Q: What surface of the target does this binder cover?

A: The target is an HTH arsR-type domain-containing protein from Cyanobacteriota. The binder, a 76-residue minibinder, lays two helices and a loop across a mostly helical surface, where hydrophobic patches are bordered by polar and charged side chains. All structures and binding outcomes here are computed rather than measured.

Q: Here is the target: MLDSFSPQTSSVVLASVAEYFKVLSEVSRLQILSCLQLGAMNGKEIAEATGLGQANLSKHLKALTQAGIISRQPQGVSVYYQITDPVIYDLCQVVCDRISQQMRQRAREFESLPAFHLPK

And here is the starting binder, our first baseline: GESPEREARRRYAIEYLRAFREILERLPGPASEPDEIYALLFLLWNRRRGRPPEATAEAYLRLVREGVIPLTRAAQ

Here is the predicted structure of the unmutated complex.
């Protein structure tokens, strides 16, 4: 019924976009997300993988949850976290593609790209 | 116990983040935040292709030594 496009609505959307990128601008949070790309994990598993202290991890998980990037899911006696925002996968792909493009440009100075071909 | 598939994913996550920390420890000089992010993304890109974490870390460090992967020590 009401239009979703108004100056106030556009300003709120831009602020939300800015907050989203601020949340992602922490290496610790990117490490957490790298674990969760492999599947849902509880806090103990994430702490073991990342090496983050309990208070630090809890702060980052709260921030990621509040931003809608991950969700908390009770499963029995444990609480599991999982990625719920598919944009995370797209962002990783876009950045990785840019990194690959930069390496191909440099590879013309080295005449090949054998560095990514590992033996069996 | 937990499923073999879930336990395997957990171990893989631990191994890859250990490789990430090894890269940061072995870089020539302190890592800038852009260098840390780039290293992590390089590892994740190779992880998606099923490459072993230790071999990926060694490849990254070799590429840095050869100048293929630039370090961002001098910001603009």
């Amino acid at each position: 019924m009401l239009d979703s496009f108004s100056p106030q609505t556009s300003s709120v959307v831009l602020a939300s976009v800015a907050e989203y990128f601020k949340v992602l601008s922490e290496v610790s949070r990117l490490q957490i997300l790298s674990c969760l790309q492999l599947g849902a994990m509880n806090g103990k598993e994430i702490a073991e993988a990342t090496g983050l202290g309990q208070a630090n991890l809890s702060k980052h998980l709260k921030a990621l949850t509040q931003a809608g990037i991950i969700s908390r899911q009770p499963q029995g006696v444990s609480v599991y976290y999982q990625i719920t925002d598919p944009v995370i996968y797209d962002l990783c792909q876009v950045v990785c593609d840019r990194i690959s493009q930069q390496m191909r440009q440099r590879a013309r100075e080295f005449e090949s790209l054998p560095a990514f071909h590992l033996p069996k | 116990g937990e499923s073999p598939e879930r336990e395997a994913r957990r171990r893989y996550a631990i191994e890859y983040l250990r490789a990430f920390r090894e890269i940061l420890e072995r870089l020539p000089g302190p890592a800038s935040e852009p260098d840390e992010i780039y290293a992590l993304l390089f590892l994740l890109w190779n992880r998606r292709r099923g490459r072993p974490p230790e071999a990926t870390a060694e490849a990254y460090l070799r590429l840095v030594r050869e100048g293929v992967i630039p370090l961002t020590r001098a910001a603009q």

With phenylalanine in place of Arg6, leucine in place of Phe42, histidine in place of Arg47 and leucine in place of Arg51, would its predicted binding get stronger?

A: No, it would weaken greatly, with no reliable pose predicted. Binder Arg6 has a salt bridge to target Glu45, and binder Arg47 hydrogen-bonds to target Ser34 and Gln37. Losing those links may matter, though the mutations cannot be separated.

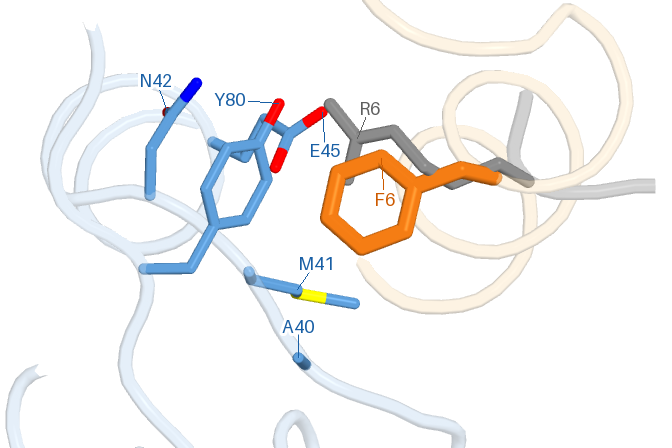
Phenylalanine in place of Arg6, overlaid on the earlier pose near target Glu45 and Tyr80, with the old side chain gray, the new one orange and target residues blue. These views use one predicted model apiece and draw its polar contacts as dashes; the text counts only contacts that most of the models share.

Q: What happens to modelled binding with valine in place of Arg10?

A: It likely goes up, and this becomes the baseline. This first-helix position gives up a salt bridge to target Glu48, stays against target Glu45 and gains target Met41. A compact hydrophobic side chain plausibly suits that methionine better.

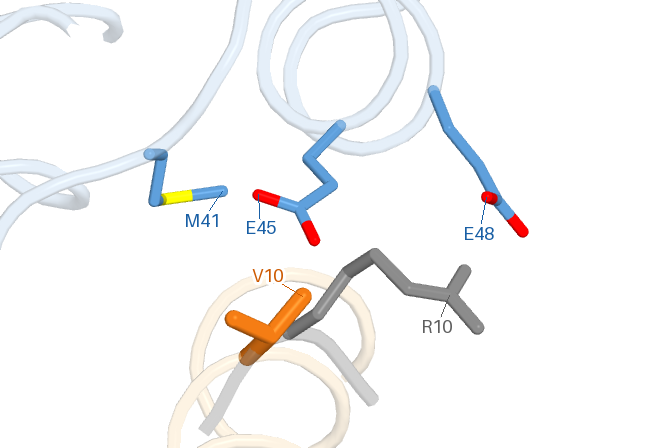
Valine in place of Arg10, with target Met41, Glu45 and Glu48.

Q: Is it worth putting tyrosine in place of Arg21, asparagine in place of Glu33, methionine in place of Trp45 and isoleucine in place of Arg62?

A: Probably not; binding is predicted to fall steeply, and the binder's placement becomes uncertain. One possible cost is removing Arg21, which hydrogen-bonds to the target backbone at Ala49 and Thr50.

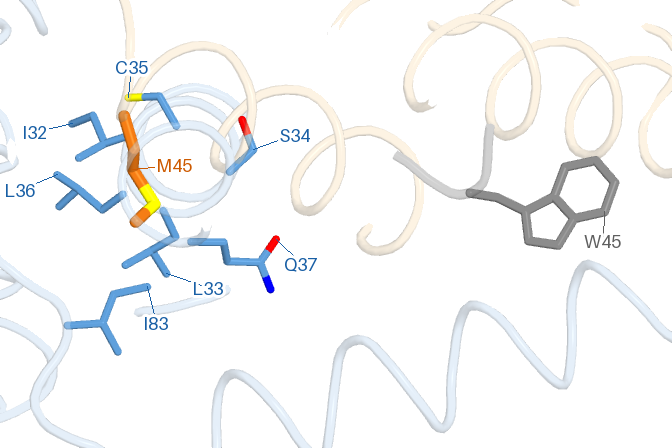
Methionine in place of Trp45, overlaid on the earlier pose, with target Ser34, Cys35 and Gln37.

Q: Do phenylalanine in place of Leu41, arginine in place of Glu66 and isoleucine in place of Val68 damage predicted binding?

A: They don't; it improves, and all three join the baseline. On the second helix, Phe41 keeps target Val95 and Ile99 and also reaches target Cys92. Binder Arg66 removes a like-charge pairing with target Glu109, and both it and binder Ile68 meet target Phe110. Fuller packing and less repulsion could each contribute.

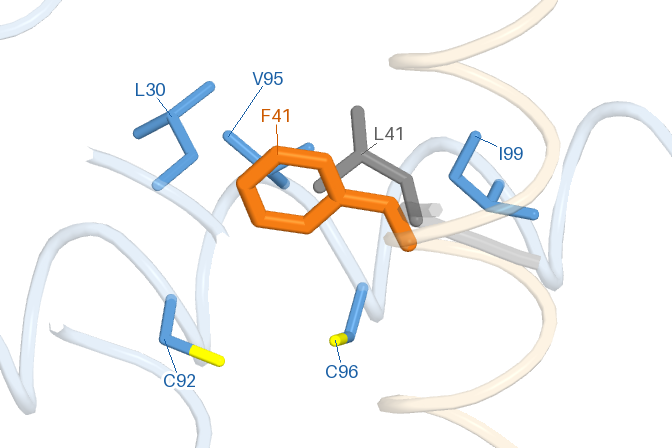
Phenylalanine in place of Leu41, with target Cys92, Val95 and Ile99.

Q: Do isoleucine in place of Phe20, threonine in place of Ile37 and phenylalanine in place of Leu40 give better computed affinity than the baseline?

A: No, far poorer, without a dependable pose. The original residues together cover target Val27, Leu30 and Gln31. Threonine adds polarity there, and the other two mutations may spoil the fit.

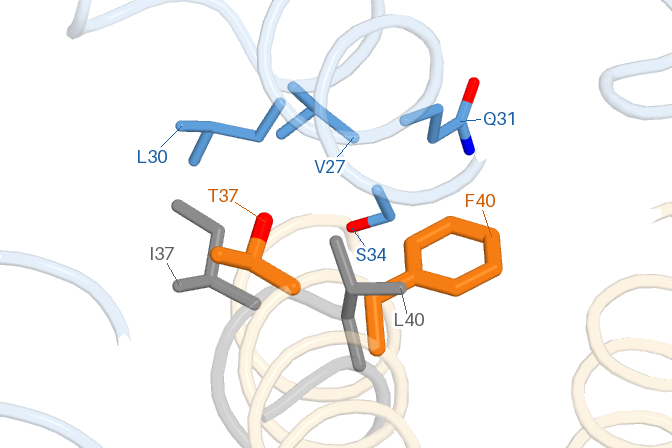
Phenylalanine in place of Leu40 and threonine in place of Ile37, with target Val27, Leu30 and Gln31.

Q: If the binder carried methionine in place of Trp45, would predicted binding strengthen?

A: No, it would stay about the same, so the baseline keeps tryptophan. Methionine loses target Met103 but still lies against target Cys96, Ile99 and Ser100, suggesting that the large ring is dispensable.

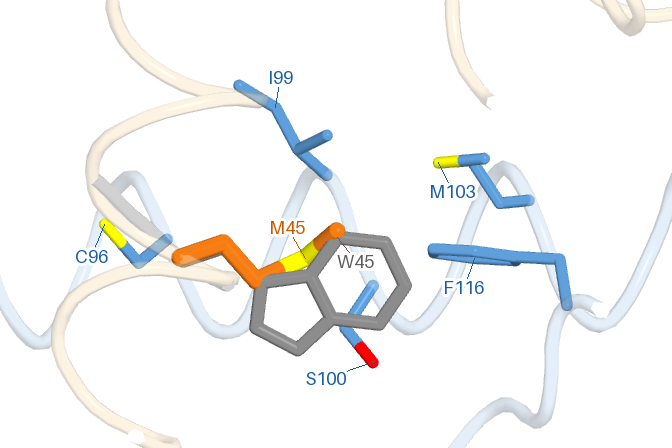
Methionine in place of Trp45, with target Cys96, Ile99, Ser100 and Met103.

Q: How does the variant fare with asparagine in place of Arg6, glutamine in place of Gly67 and tryptophan in place of both Ile68 and Pro70?

A: Predicted binding drops sharply, and no trustworthy pose emerges. The three original loop residues hold target Arg106 through backbone hydrogen bonds and packing, which bulky replacements may distort. Asparagine also lacks the charge to pair with target Glu45.

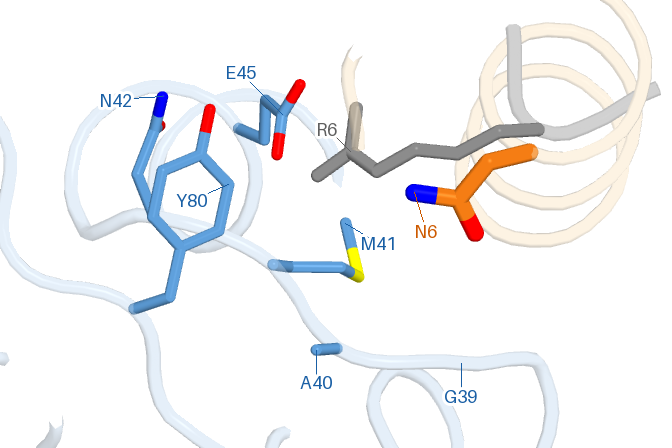
Asparagine in place of Arg6, with target Ala40, Glu45 and Tyr80.

Q: Are serine in place of Glu33, glutamate in place of Tyr38 and tyrosine in place of Trp45 worthwhile?

A: Probably not; a large loss of binding is expected, with the pose unresolved. Binder Tyr38 rests on target Ile99 and Met103, hydrophobic neighbors that would probably accommodate a charged glutamate poorly.

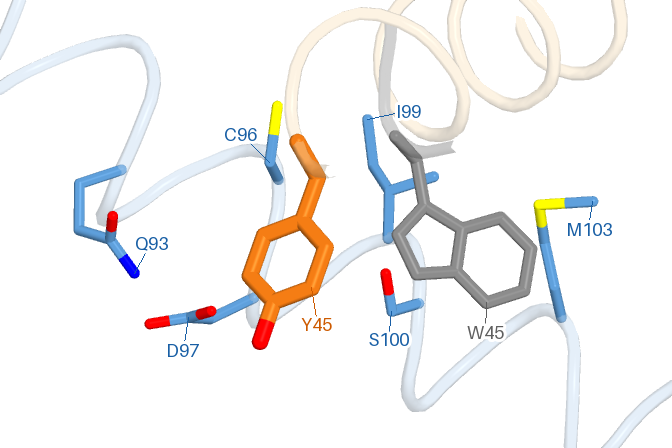
Tyrosine in place of Trp45, with target Cys96, Ser100 and Met103.

Q: Does alanine in place of Tyr12 harm modelled binding?

A: It does; binding is predicted to suffer. Either side chain only grazes target Leu38 from the first helix. Some distant contacts shift, including the loss of binder Leu44's contact with target Cys92, but they don't clearly explain the decline.

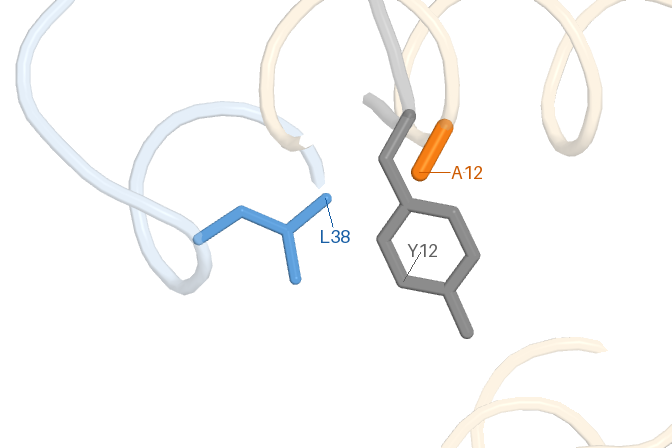
Alanine in place of Tyr12, with target Leu38.

Q: Is computed affinity better with phenylalanine in place of Tyr16, glutamine in place of Glu36, tyrosine in place of Trp45 and glutamate in place of Ala55?

A: Yes, and all four enter the baseline. Binder Tyr45 covers less than tryptophan but adds a hydrogen bond to target Ser100. Binder Phe16 brushes target Ser34, binder Gln36 stays on target Val27, and binder Glu55 makes no lasting contact. The hydrogen bond may help, but it isn't isolated, and the same tyrosine appears in a much poorer variant.

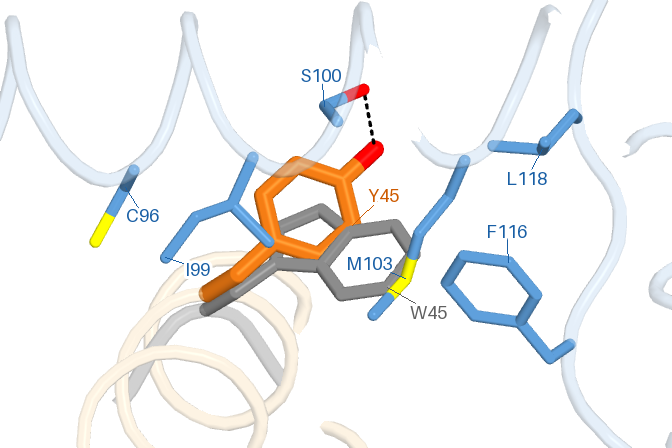
Tyrosine in place of Trp45, with target Cys96, Ile99 and Ser100.

Q: Would asparagine in place of both Arg6 and Ile14, plus leucine in place of Arg47, strengthen predicted binding?

A: No, it would weaken severely, leaving no settled pose. This removes both arginines' polar links, along with the isoleucine lying against target Glu48 and Ala49. Any of these could matter.

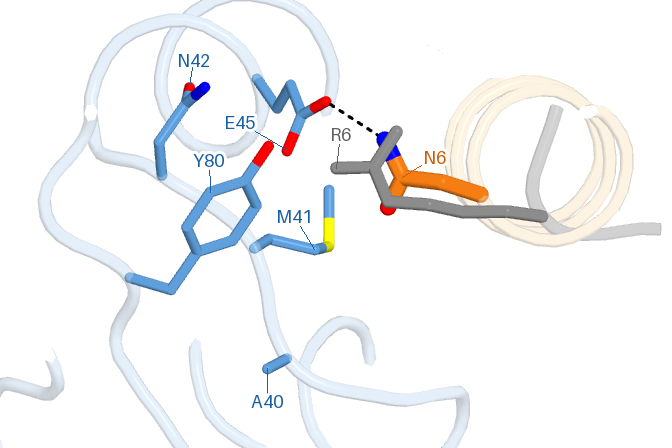
Asparagine in place of Arg6, with target Glu45 and Tyr80.

Q: What happens with tyrosine in place of Phe20, valine in place of Leu40 and tyrosine in place of Leu44?

A: Modelled binding goes far down, and the docking is uncertain. Valine may be too short to replace leucine against target Leu30 and Gln31, while tyrosine at binder position 44 may crowd target Cys92.

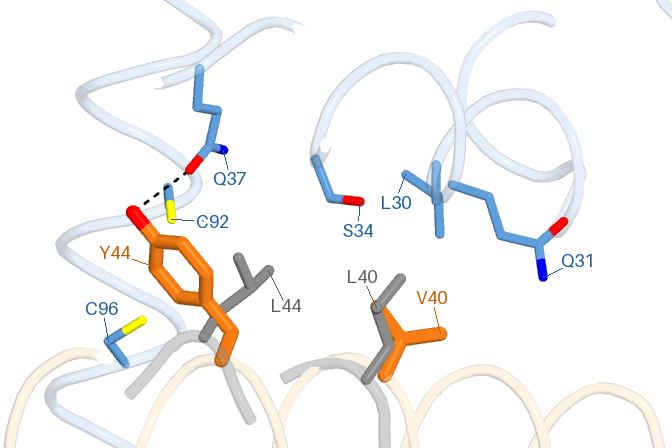
Tyrosine in place of Leu44 and valine in place of Leu40, with target Leu30, Gln31 and Cys92.

Q: Would threonine in place of Leu17, arginine in place of Glu33 and leucine in place of Phe41 pay off?

A: Probably not; much weaker binding is predicted. Threonine and arginine hydrogen-bond to the target backbone at Ala49 and Ser25, respectively, but binder position 17 loses its packing against target Gln31 and Cys35. The new bonds apparently cannot offset what the variant gives up.

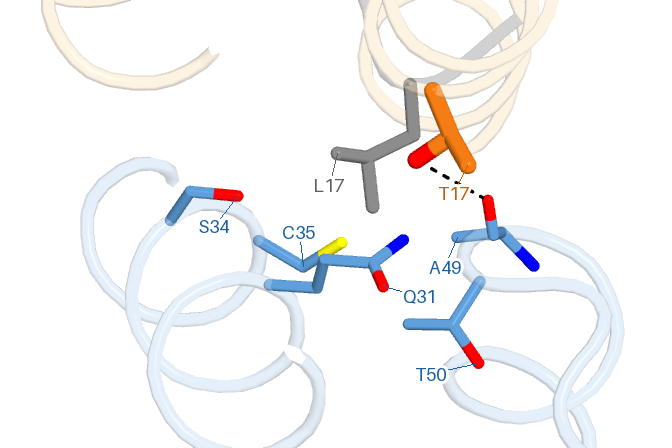
Threonine in place of Leu17, with target Gln31, Cys35, Ala49 and Thr50.

Q: Does threonine in place of Arg62 hurt computed binding?

A: It doesn't; it holds steady, and the baseline is unchanged. Neither residue at this third-helix position touches the target consistently, which fits the result.

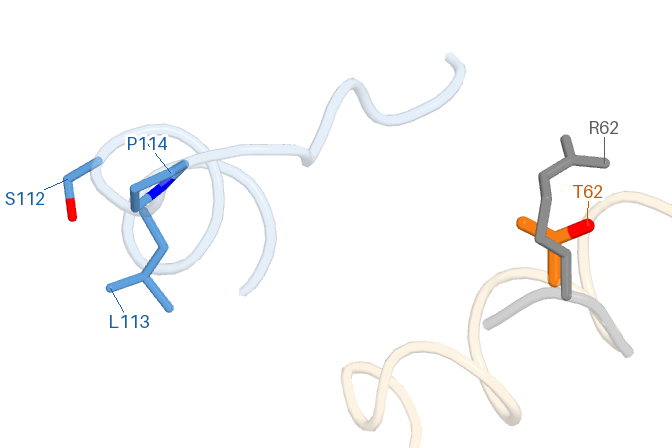
Threonine in place of Arg62, with target Ser112, Leu113 and Pro114.

Q: Do glycine in place of Arg6, lysine in place of both Leu17 and Leu40, and tyrosine in place of Phe41 improve predicted affinity?

A: No, it is far poorer, with no convincing pose. The leucines together cover target Leu30, Gln31 and Cys35, so lysines would probably bury charge where nonpolar packing is preferred.

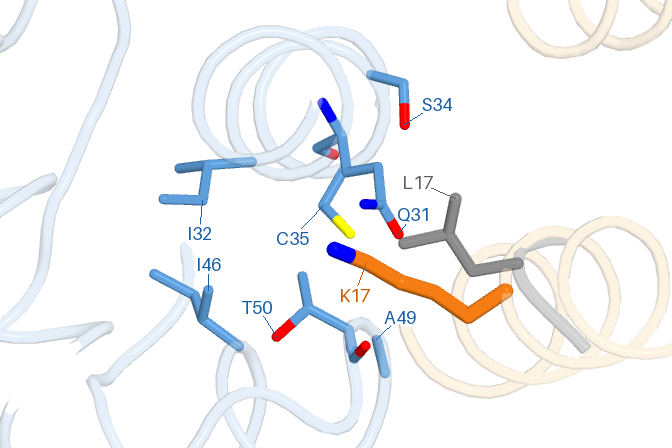
Lysine in place of Leu17, overlaid on the earlier pose near target Gln31, Cys35 and Thr50.

Q: With arginine in place of Val10, glutamine in place of Leu44, tyrosine in place of Arg47 and valine in place of Ile68, would modelled binding strengthen?

A: No, it would weaken greatly, and the binder cannot be placed reliably. Two mutations undo changes from improved variants, while the others put a polar group by target Cys92 and remove binder Arg47. Their separate costs are unknown.

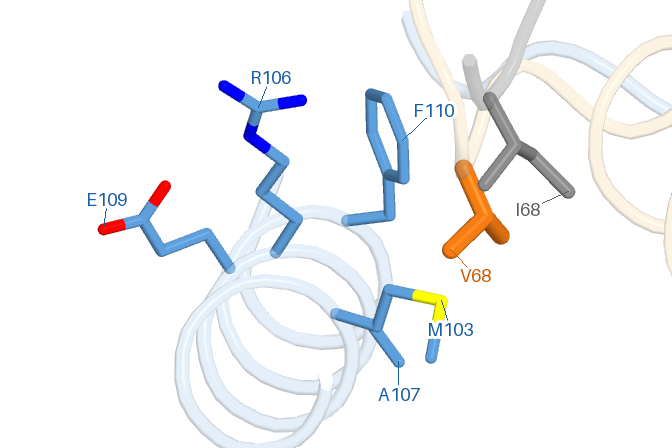
Valine in place of Ile68, with target Arg106 and Phe110.

Q: What follows from threonine in place of Phe16, valine in place of Phe20, tryptophan in place of Arg48 and tyrosine in place of Ile68?

A: Predicted binding falls a long way. Binder position 20 lets go of target Gln31, and position 48 of target Gln93 and Cys96. The tyrosine reaches target Phe110 and Leu113, seemingly too little compensation.

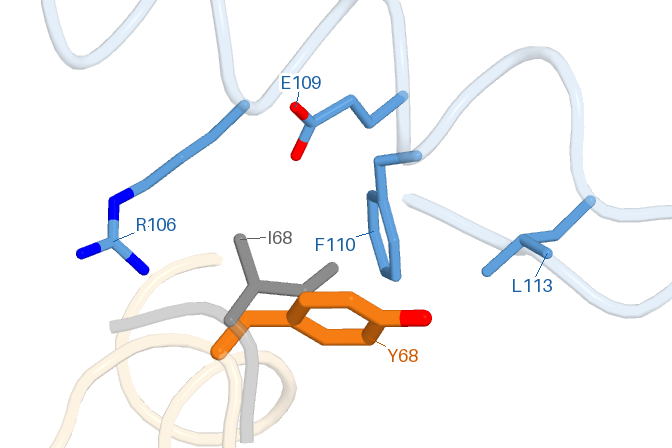
Tyrosine in place of Ile68, with target Arg106, Phe110 and Leu113.

Q: Is it worth having valine in place of Arg47, leucine in place of Glu55 and tyrosine in place of Ile69?

A: Probably not; binding is expected to fall heavily. Valine loses arginine's hydrogen bonds to target Ser34 and Gln37 and its packing against target Leu38. The other two positions' contacts are unchanged, making this the likeliest cause.

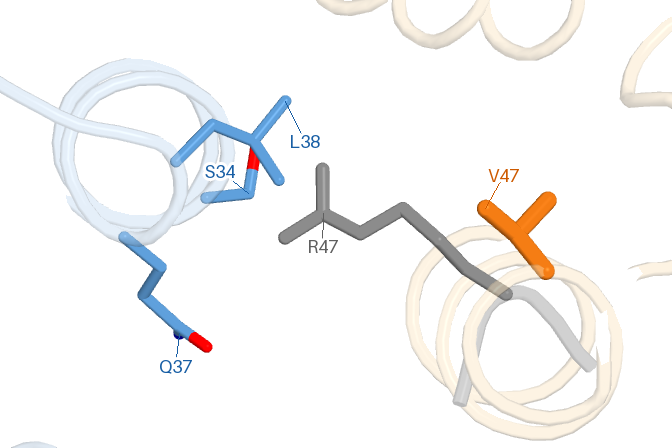
Valine in place of Arg47, with target Ser34, Gln37 and Leu38.

Q: Do tyrosine in place of Phe20, arginine in place of Ile37 and valine in place of Leu44 damage predicted binding?

A: They do; it declines. Tyrosine keeps target Gln31, and arginine keeps target Val27 and Leu30 while hydrogen-bonding to target Ser25's backbone. Binder position 44 shifts from target Cys92 to Cys96. That shift, or charge beside a hydrophobic patch, may be responsible.

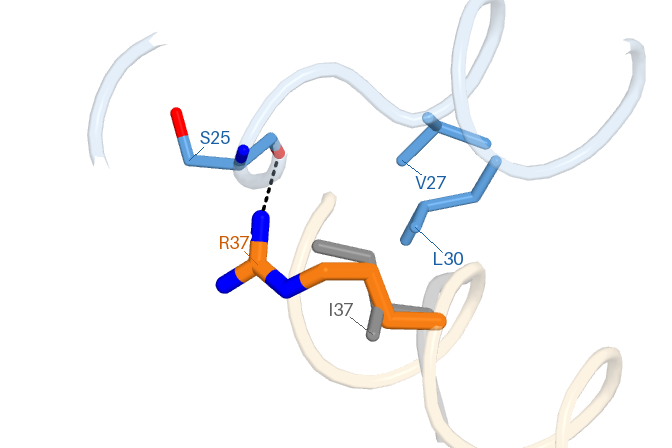
Arginine in place of Ile37, with target Ser25, Val27 and Leu30.

Q: Which design comes out best overall?

A: The baseline carrying Val10, Phe16, Gln36, Phe41, Tyr45, Glu55, Arg66 and Ile68. Its interface is modelled with confidence, and its predicted binding is far better than the start's.

Its sequence is: GESPEREARVRYAIEFLRAFREILERLPGPASEPDQIYALFFLLYNRRRGRPPEETAEAYLRLVRRGIIPLTRAAQ

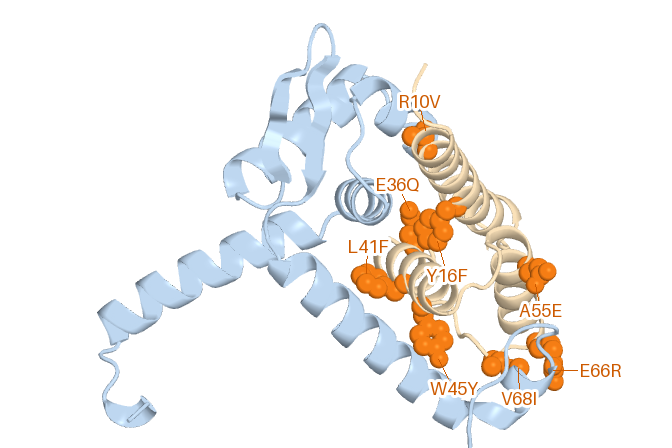
The final complex, with the target pale blue, the binder pale orange and side chains that differ from the start as orange spheres.

Q: So what does this target want from a binder?

A: The predictions favor a hydrophobic center. Binder Leu17, Phe20, Ile37 and Leu40 cover the region around target Leu30 and Gln31, while binder Tyr38, Phe41, Phe42 and Leu44 follow the target helix from Cys92 to Met103. Binder position 45 accepts tryptophan or methionine, and the best design has a hydrogen-bonding tyrosine there.

Around that center, they favor keeping the binder's arginines at 6, 21 and 47 for polar links, and a loop whose backbone at 68 meets target Arg106. Single mutations support valine over arginine at binder position 10 and tyrosine over alanine at 12.

They disfavor charged or shortened side chains in the center, a much bulkier loop, and trading packing for hydrogen bonds, though those lessons come from combined mutations and are less certain for any one position.